# Interface variants of a minibinder against Fusarium PhiA

The surface of the Fusarium cell wall protein PhiA covered by this 64-residue minibinder consists of β-strands and neighbouring loops, which present aromatic, aliphatic and charged side chains. The binder meets it mainly through its third and fourth helices. All structures and binding effects described here are computed predictions, not experimental observations.

Target sequence: MHFTTFLTTVVAAGMASATTYNAAAVSSNKNINNSALQASKSGFALKLKSQGAVCDRGLTENKATFSLNKDGELYLYTFQNSQVAYVDRSGMGQGKLGYATIADKGLVIPKNGETKGWKVAANGDLTFAGKGLIACPYDGSYTLWVDAGVKNPGGNSNCQAVTIRAKKNDKAITCQYSV

Starting binder sequence: DVFDMFDEVELTDEEKEQVEQIKEIYKKMSPEKQRAAEHILKGFFSVGEIDTKRMLRQFQRLLN

Co-folded model of the target and the binder:
Amino acid sequence: MHFTTFLTTVVAAGMASATTYNAAAVSSNKNINNSALQASKSGFALKLKSQGAVCDRGLTENKATFSLNKDGELYLYTFQNSQVAYVDRSGMGQGKLGYATIADKGLVIPKNGETKGWKVAANGDLTFAGKGLIACPYDGSYTLWVDAGVKNPGGNSNCQAVTIRAKKNDKAITCQYSV
Amino acid sequence: DVFDMFDEVELTDEEKEQVEQIKEIYKKMSPEKQRAAEHILKGFFSVGEIDTKRMLRQFQRLLN
Repeated sequence: MHFTTFLTTVVAAGMASATTYNAAAVSSNKNINNSALQASKSGFALKLKSQGAVCDRGLTENKATFSLNKDGELYLYTFQNSQVAYVDRSGMGQGKLGYATIADKGLVIPKNGETKGWKVAANGDLTFAGKGLIACPYDGSYTLWVDAGVKNPGGNSNCQAVTIRAKKNDKAITCQYSV
Repeated sequence: DVFDMFDEVELTDEEKEQVEQIKEIYKKMSPEKQRAAEHILKGFFSVGEIDTKRMLRQFQRLLN
């Protein structure tokens, strides 16, 4: 008994307004520029060798796919548990950016975590509450944060502002992103 | 109302019954669990996968 195939076809016809994206960095730093946005271990990153996602039909994807809903919430394009992005702009969070995977423990995010505020501008730039992102070096890759007025968030060093530019992906595949 | 998302979907009689069960489970949840449940529904709709049996199972696990 497989409702998914038939319902997916019906929903796709009736719900075909959902846009899926990939994204890449835009930066004067050549090491970062054109790096794909990745999602791994409940965080967002650039320049990981592998994001470690498990994708539909065993396919391999090394870039994150996502959509935004009408409320400005960012969902990873997943086939199992829902994965929603959050941002903690509080003094303790300093712009921490991650994603929660919703399972039997519910929605586990920081006390001050926010899910609403994402926008893709006409030129494709991804912002949260009108703020851009920050890339912080970490073991040959970069962790991503939202600009909350902290130059080196989370006790990191040598962080830099980065533009993350979304691009529509009509051939997106679903993945479950790692926790 | 998060359940308004179903208004645009053609549902079988069985699926309609499952949606009613999902609504009943939602009413029993704490506010924190209700927030998580809403994200479950939004997640299914964001990928175009309307599987009411899986939604119901996930709601049951979350309430538990």

Each mutant is made from, and compared with, the working design, meaning the best binder up to that point.

## 1. Lys42Val

Binder Lys42, in helix 3, forms salt bridges with target Asp71 and Glu73 and rests against Tyr75. Introduced into the binder, Lys42Val gives a lower predicted affinity. The mutant cannot be placed reliably on PhiA, plausibly because valine has neither the charge nor the reach to engage the acidic pair.

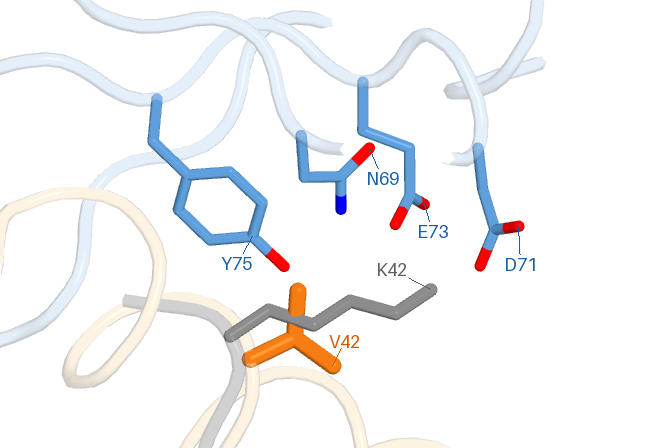
Lys42Val near target Asp71, Glu73 and Tyr75, with the old side chain gray, the new one orange and target residues blue. These views use one predicted model apiece and draw its polar contacts as dashes; some don't hold up in repeat predictions, and the text doesn't count them.

## 2. Ile40Arg

Binder Ile40 lies against target Ile102, and its backbone hydrogen-bonds to target Ser82. Next to the working design, the Ile40Arg mutant is predicted to bind worse. Its position is uncertain, but a long, charged side chain probably suits this nonpolar contact poorly.

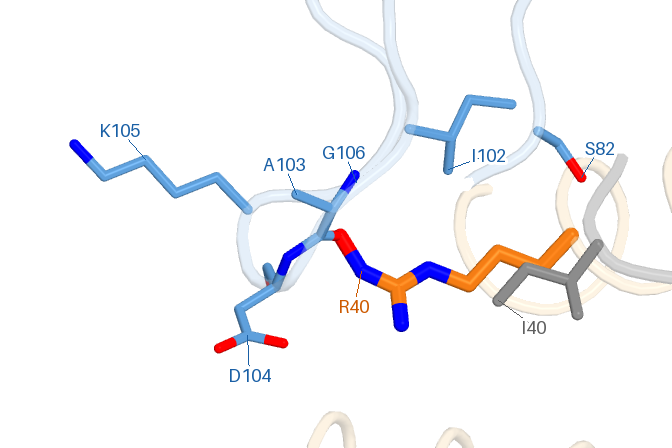
Ile40Arg with target Ser82 and the loop from Ile102 to Gly106.

## 3. Arg35Phe

Binder Arg35 leans on target Leu107. When Arg35Phe is set against the working design, the mutant is the weaker binder in the model. No dependable complex emerges; a rigid ring may be unable to follow the leucine surface as arginine's flexible stem does.

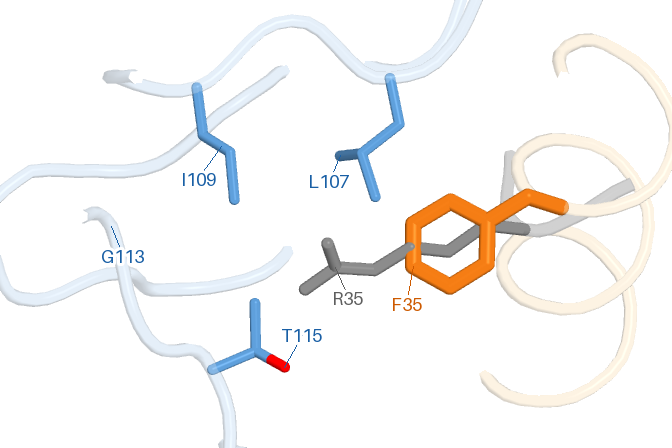
Arg35Phe with target Leu107, Ile109 and Thr115.

## 4. Ile50Ser

Ile50, in a binder loop, makes no lasting contact with PhiA. With Ile50Ser in place, predicted binding falls. The docking becomes uncertain, and direct contacts do not explain the loss.

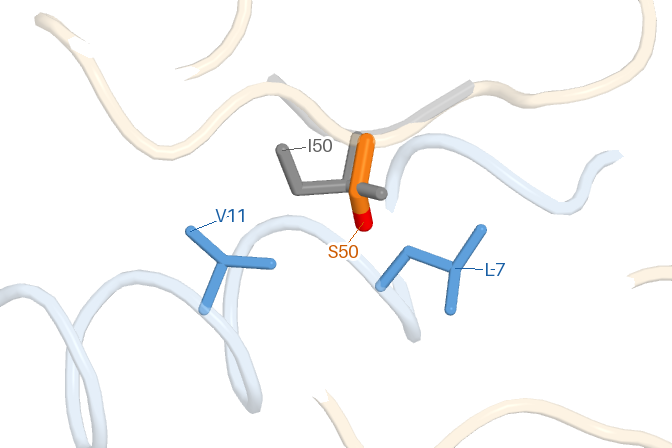
Ile50Ser overlaid on the earlier design's pose, with target Leu7 and Val11.

## 5. Leu62Ile

Binder Leu62, in helix 4, only grazes target Ala103, Asp104 and Gly106. Given Leu62Ile, modelled binding to the target drops. There is no trustworthy arrangement to inspect, although β-branched isoleucine may fit the helix less comfortably than leucine.

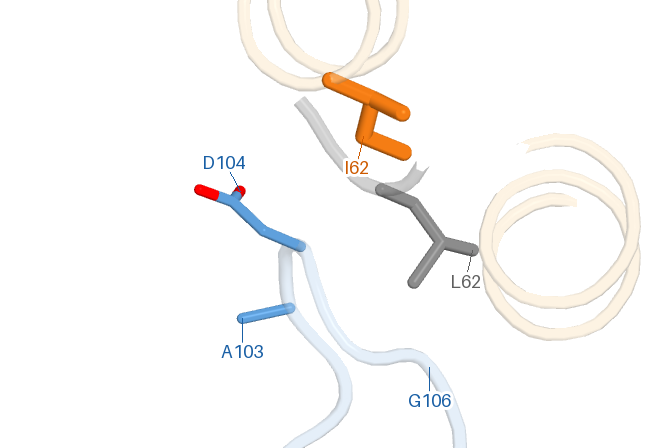
Leu62Ile with target Ala103, Asp104 and Gly106.

## 6. Ser46Ala

Binder Ser46, late in helix 3, sits against target Tyr75. Incorporating Ser46Ala is expected to boost affinity, and the change is carried forward.

Alanine keeps the tyrosine contact, and its backbone hydrogen-bonds to target Ser67. Elsewhere, binder Arg54 gains a hydrogen bond to the backbone of target Gln80, binder His39 loses its backbone bond to target Ser82, and binder Lys42 approaches the like charge of target Lys116. Alanine probably helps by favoring the helix and offering the ring a nonpolar surface.

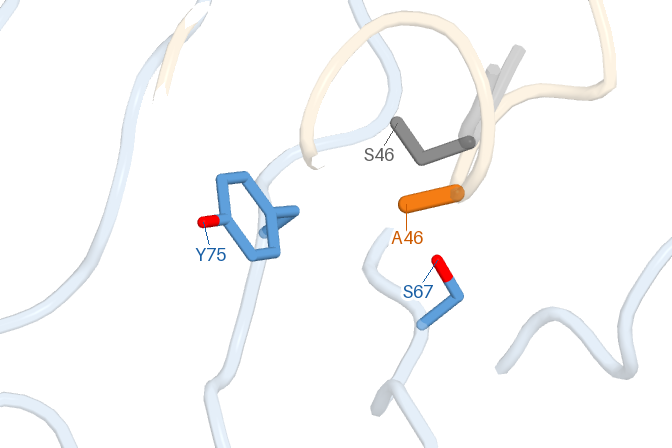
Ser46Ala with target Ser67 and Tyr75.

## 7. Arg61Lys

Binder Arg61, in helix 4, brushes target Asp104. Introducing Arg61Lys leaves predicted affinity about the same, and the change is not kept. Lysine makes the same marginal contact, suggesting that either cation serves here.

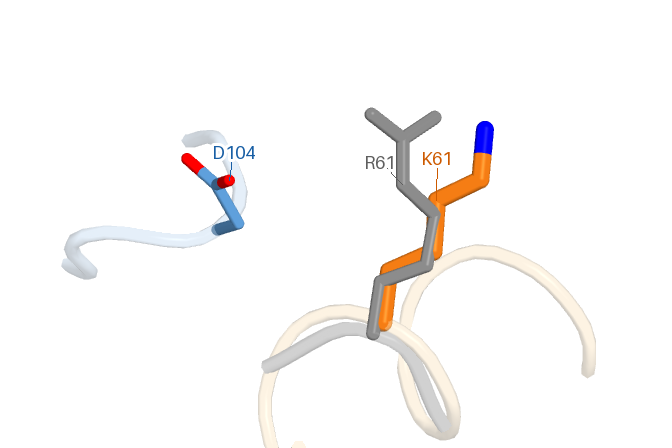
Arg61Lys with target Asp104.

## 8. Ala36Trp

Binder Ala36, in helix 3, contacts target Gly106 and Leu107. Relative to the working design, the Ala36Trp mutant is computed to bind far worse. It finds no convincing placement, probably because the bulky indole hinders the helix's close approach to this loop.

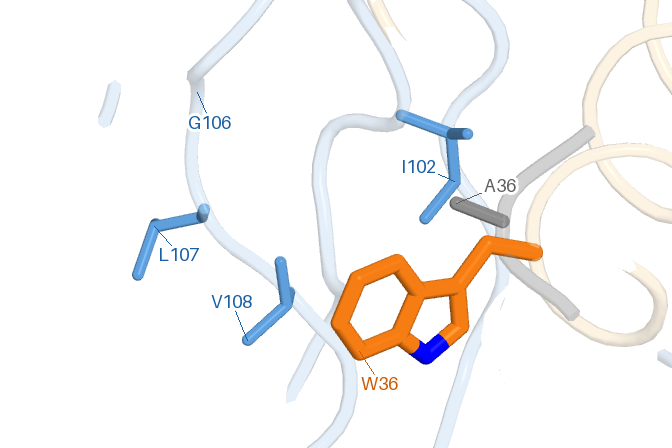
Ala36Trp with target Ile102, Gly106, Leu107 and Val108.

## 9. Glu49Gln

Glu49, in the binder loop after helix 3, lightly touches target Thr9, Thr78 and Phe79. Between Glu49Gln and the working design, the mutant is predicted to bind tighter, and the change is retained. Glutamine merely skims target Thr174, so contacts offer little explanation; removing a charge may lower the cost of shedding water at the interface edge.

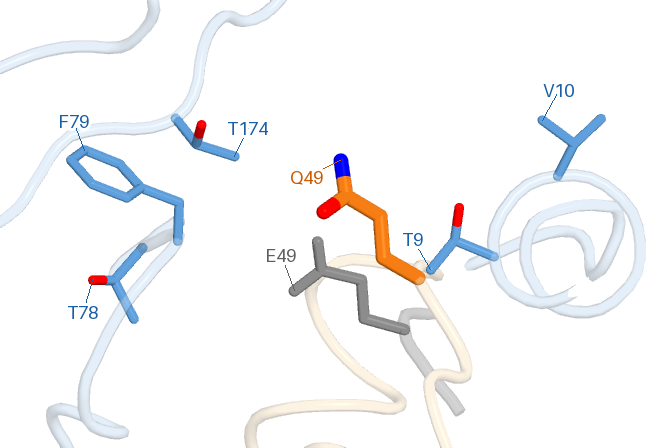
Glu49Gln with target Thr9, Thr78, Phe79 and Thr174.

## 10. His39Gln

Binder His39 hydrogen-bonds to target Tyr75 and nestles among target Val84, Ile102, Leu107 and Thr115. With His39Gln in place, computed binding falls sharply. The bound geometry is unresolved. Glutamine can also form hydrogen bonds, so the shape of the flat imidazole ring probably matters as well.

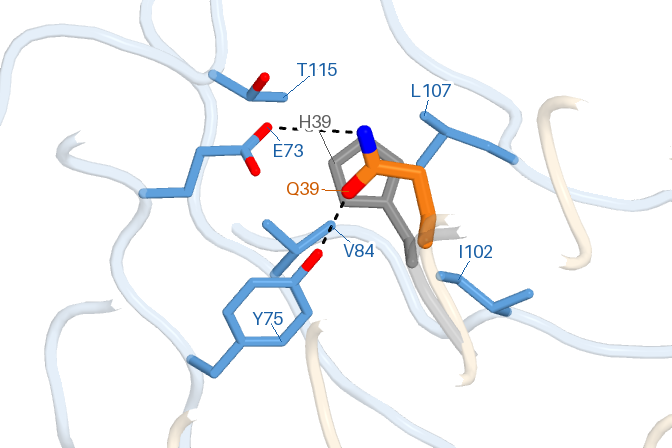
His39Gln with target Tyr75, Val84, Ile102, Leu107 and Thr115.

## 11. Val47Thr

Binder Val47, at the end of helix 3, rests on target Tyr77 and hydrogen-bonds to it through the backbone. Given Val47Thr, predicted binding rises markedly, and this change joins the working design.

Threonine stays against the tyrosine without that backbone bond. Binder Ala46 now reaches target Asn69, while binder Gln49 meets target Tyr77 and hydrogen-bonds to the backbone of Thr78. In exchange, binder His39 leaves target Val84 and Leu107, and binder Lys42 loses its salt bridge to target Asp71. A similarly shaped but more polar residue may let the helix end and loop settle more favorably.

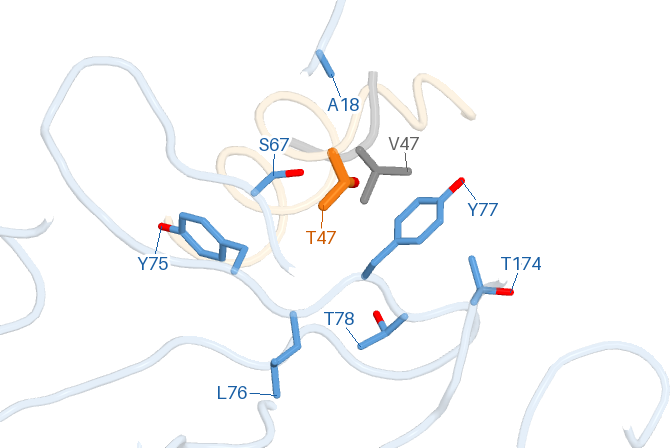
Val47Thr with target Ser67, Tyr75, Tyr77 and Thr78.

## 12. Arg61Lys

In the current working design, Arg61 lies at the fringe of target Asn81 and Asp104. Incorporating Arg61Lys is not expected to alter affinity appreciably, and arginine stays. Lysine retains only a glancing contact with Asp104, consistent with a peripheral role.

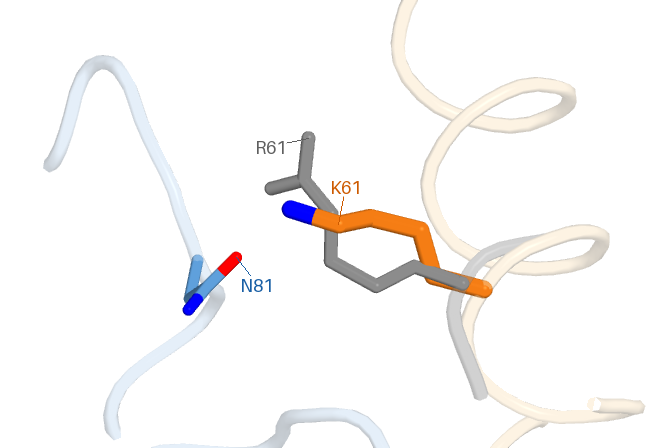
Arg61Lys with target Asn81.

## 13. Gln58Leu

Binder Gln58, in helix 4, hydrogen-bonds to target Ser82 and the backbone of target Gln80. Once introduced, Gln58Leu compromises modelled affinity. Leucine scarcely meets the target loop from Gln80 to Ser82, and its inability to replace the amide's bonds is the likely cause.

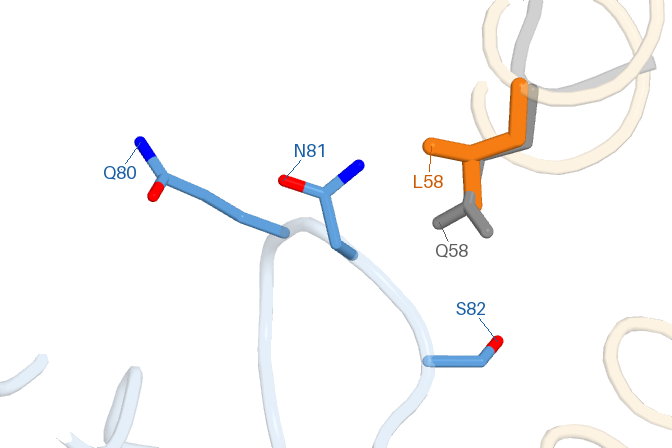
Gln58Leu with target Gln80, Asn81 and Ser82.

## 14. Ala36Trp

Binder Ala36 still lies against target Gly106 and Leu107. Next to the present working design, the Ala36Trp mutant is predicted to bind much worse. Here tryptophan contacts target Ile102 and Gly106, and binder His39 regains target Val84, but binder positions 35 and 36 both lose target Leu107. The large ring appears to disturb the fit between helix and loop.

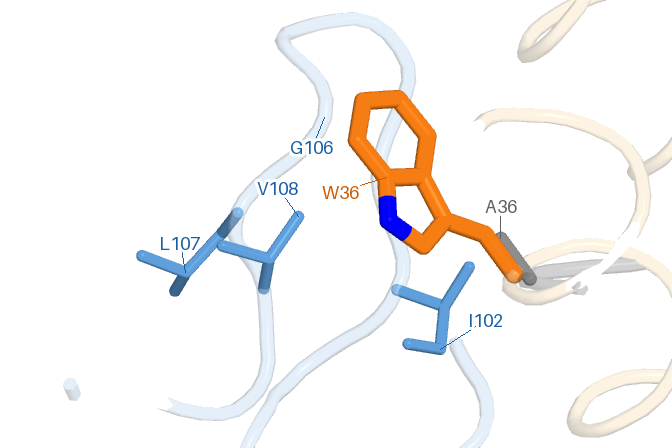
Ala36Trp beside target Ile102, Gly106 and Leu107.

## 15. Glu10Gln

Glu10, in an early binder loop, makes faint contact with target Val10 and Val11. Glu10Gln and the working design bind about equally in the model, so glutamate remains. Glutamine has no persistent target contact, which suggests that this charge matters little.

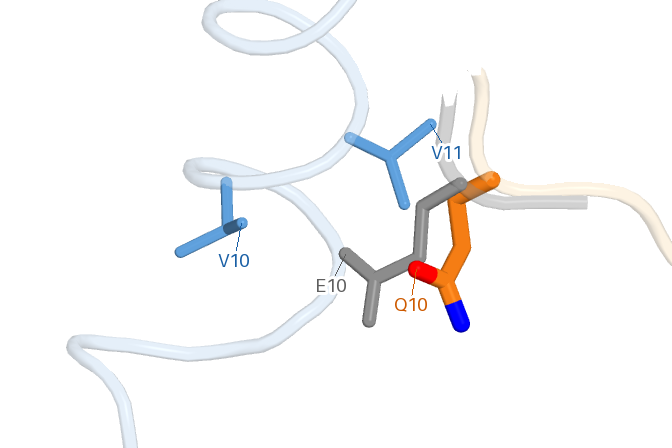
Glu10Gln with target Val10 and Val11.

## The final design and the preferences of PhiA

The best design carries Ser46Ala+Val47Thr+Glu49Gln. It is predicted to bind far better than the starting binder, and its interface is modelled with confidence.

Final binder sequence: DVFDMFDEVELTDEEKEQVEQIKEIYKKMSPEKQRAAEHILKGFFATGQIDTKRMLRQFQRLLN

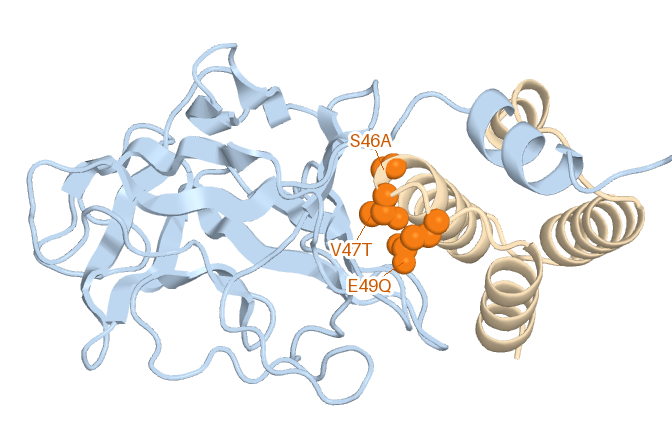
The final complex, with PhiA pale blue, the binder pale orange and the side chains of Ser46Ala+Val47Thr+Glu49Gln as orange spheres.

The predictions favor an interface carried by binder helix 3. Along the target loop from Ile102 to Leu107, they prefer a flexible arginine at binder position 35, a small alanine at 36 and a hydrophobic isoleucine at 40. Target Tyr75 is best served by a hydrogen-bonding histidine at 39, an alanine at 46 and a lysine at 42 that also pairs with target Glu73. Around target Tyr77 to Ser82, neutral polar side chains are favored: threonine at binder position 47 and glutamine at 49 and 58, alongside the untested Arg54.

Binder positions 10 and 61 tolerate the conservative changes tried, whereas Ile50 and Leu62 are best retained despite their sparse contacts. The predictions argue most strongly against bulk at 36 and loss of the ring at 39, and also against phenylalanine at 35, positive charge at 40 and nonpolar replacements at 42 or 58.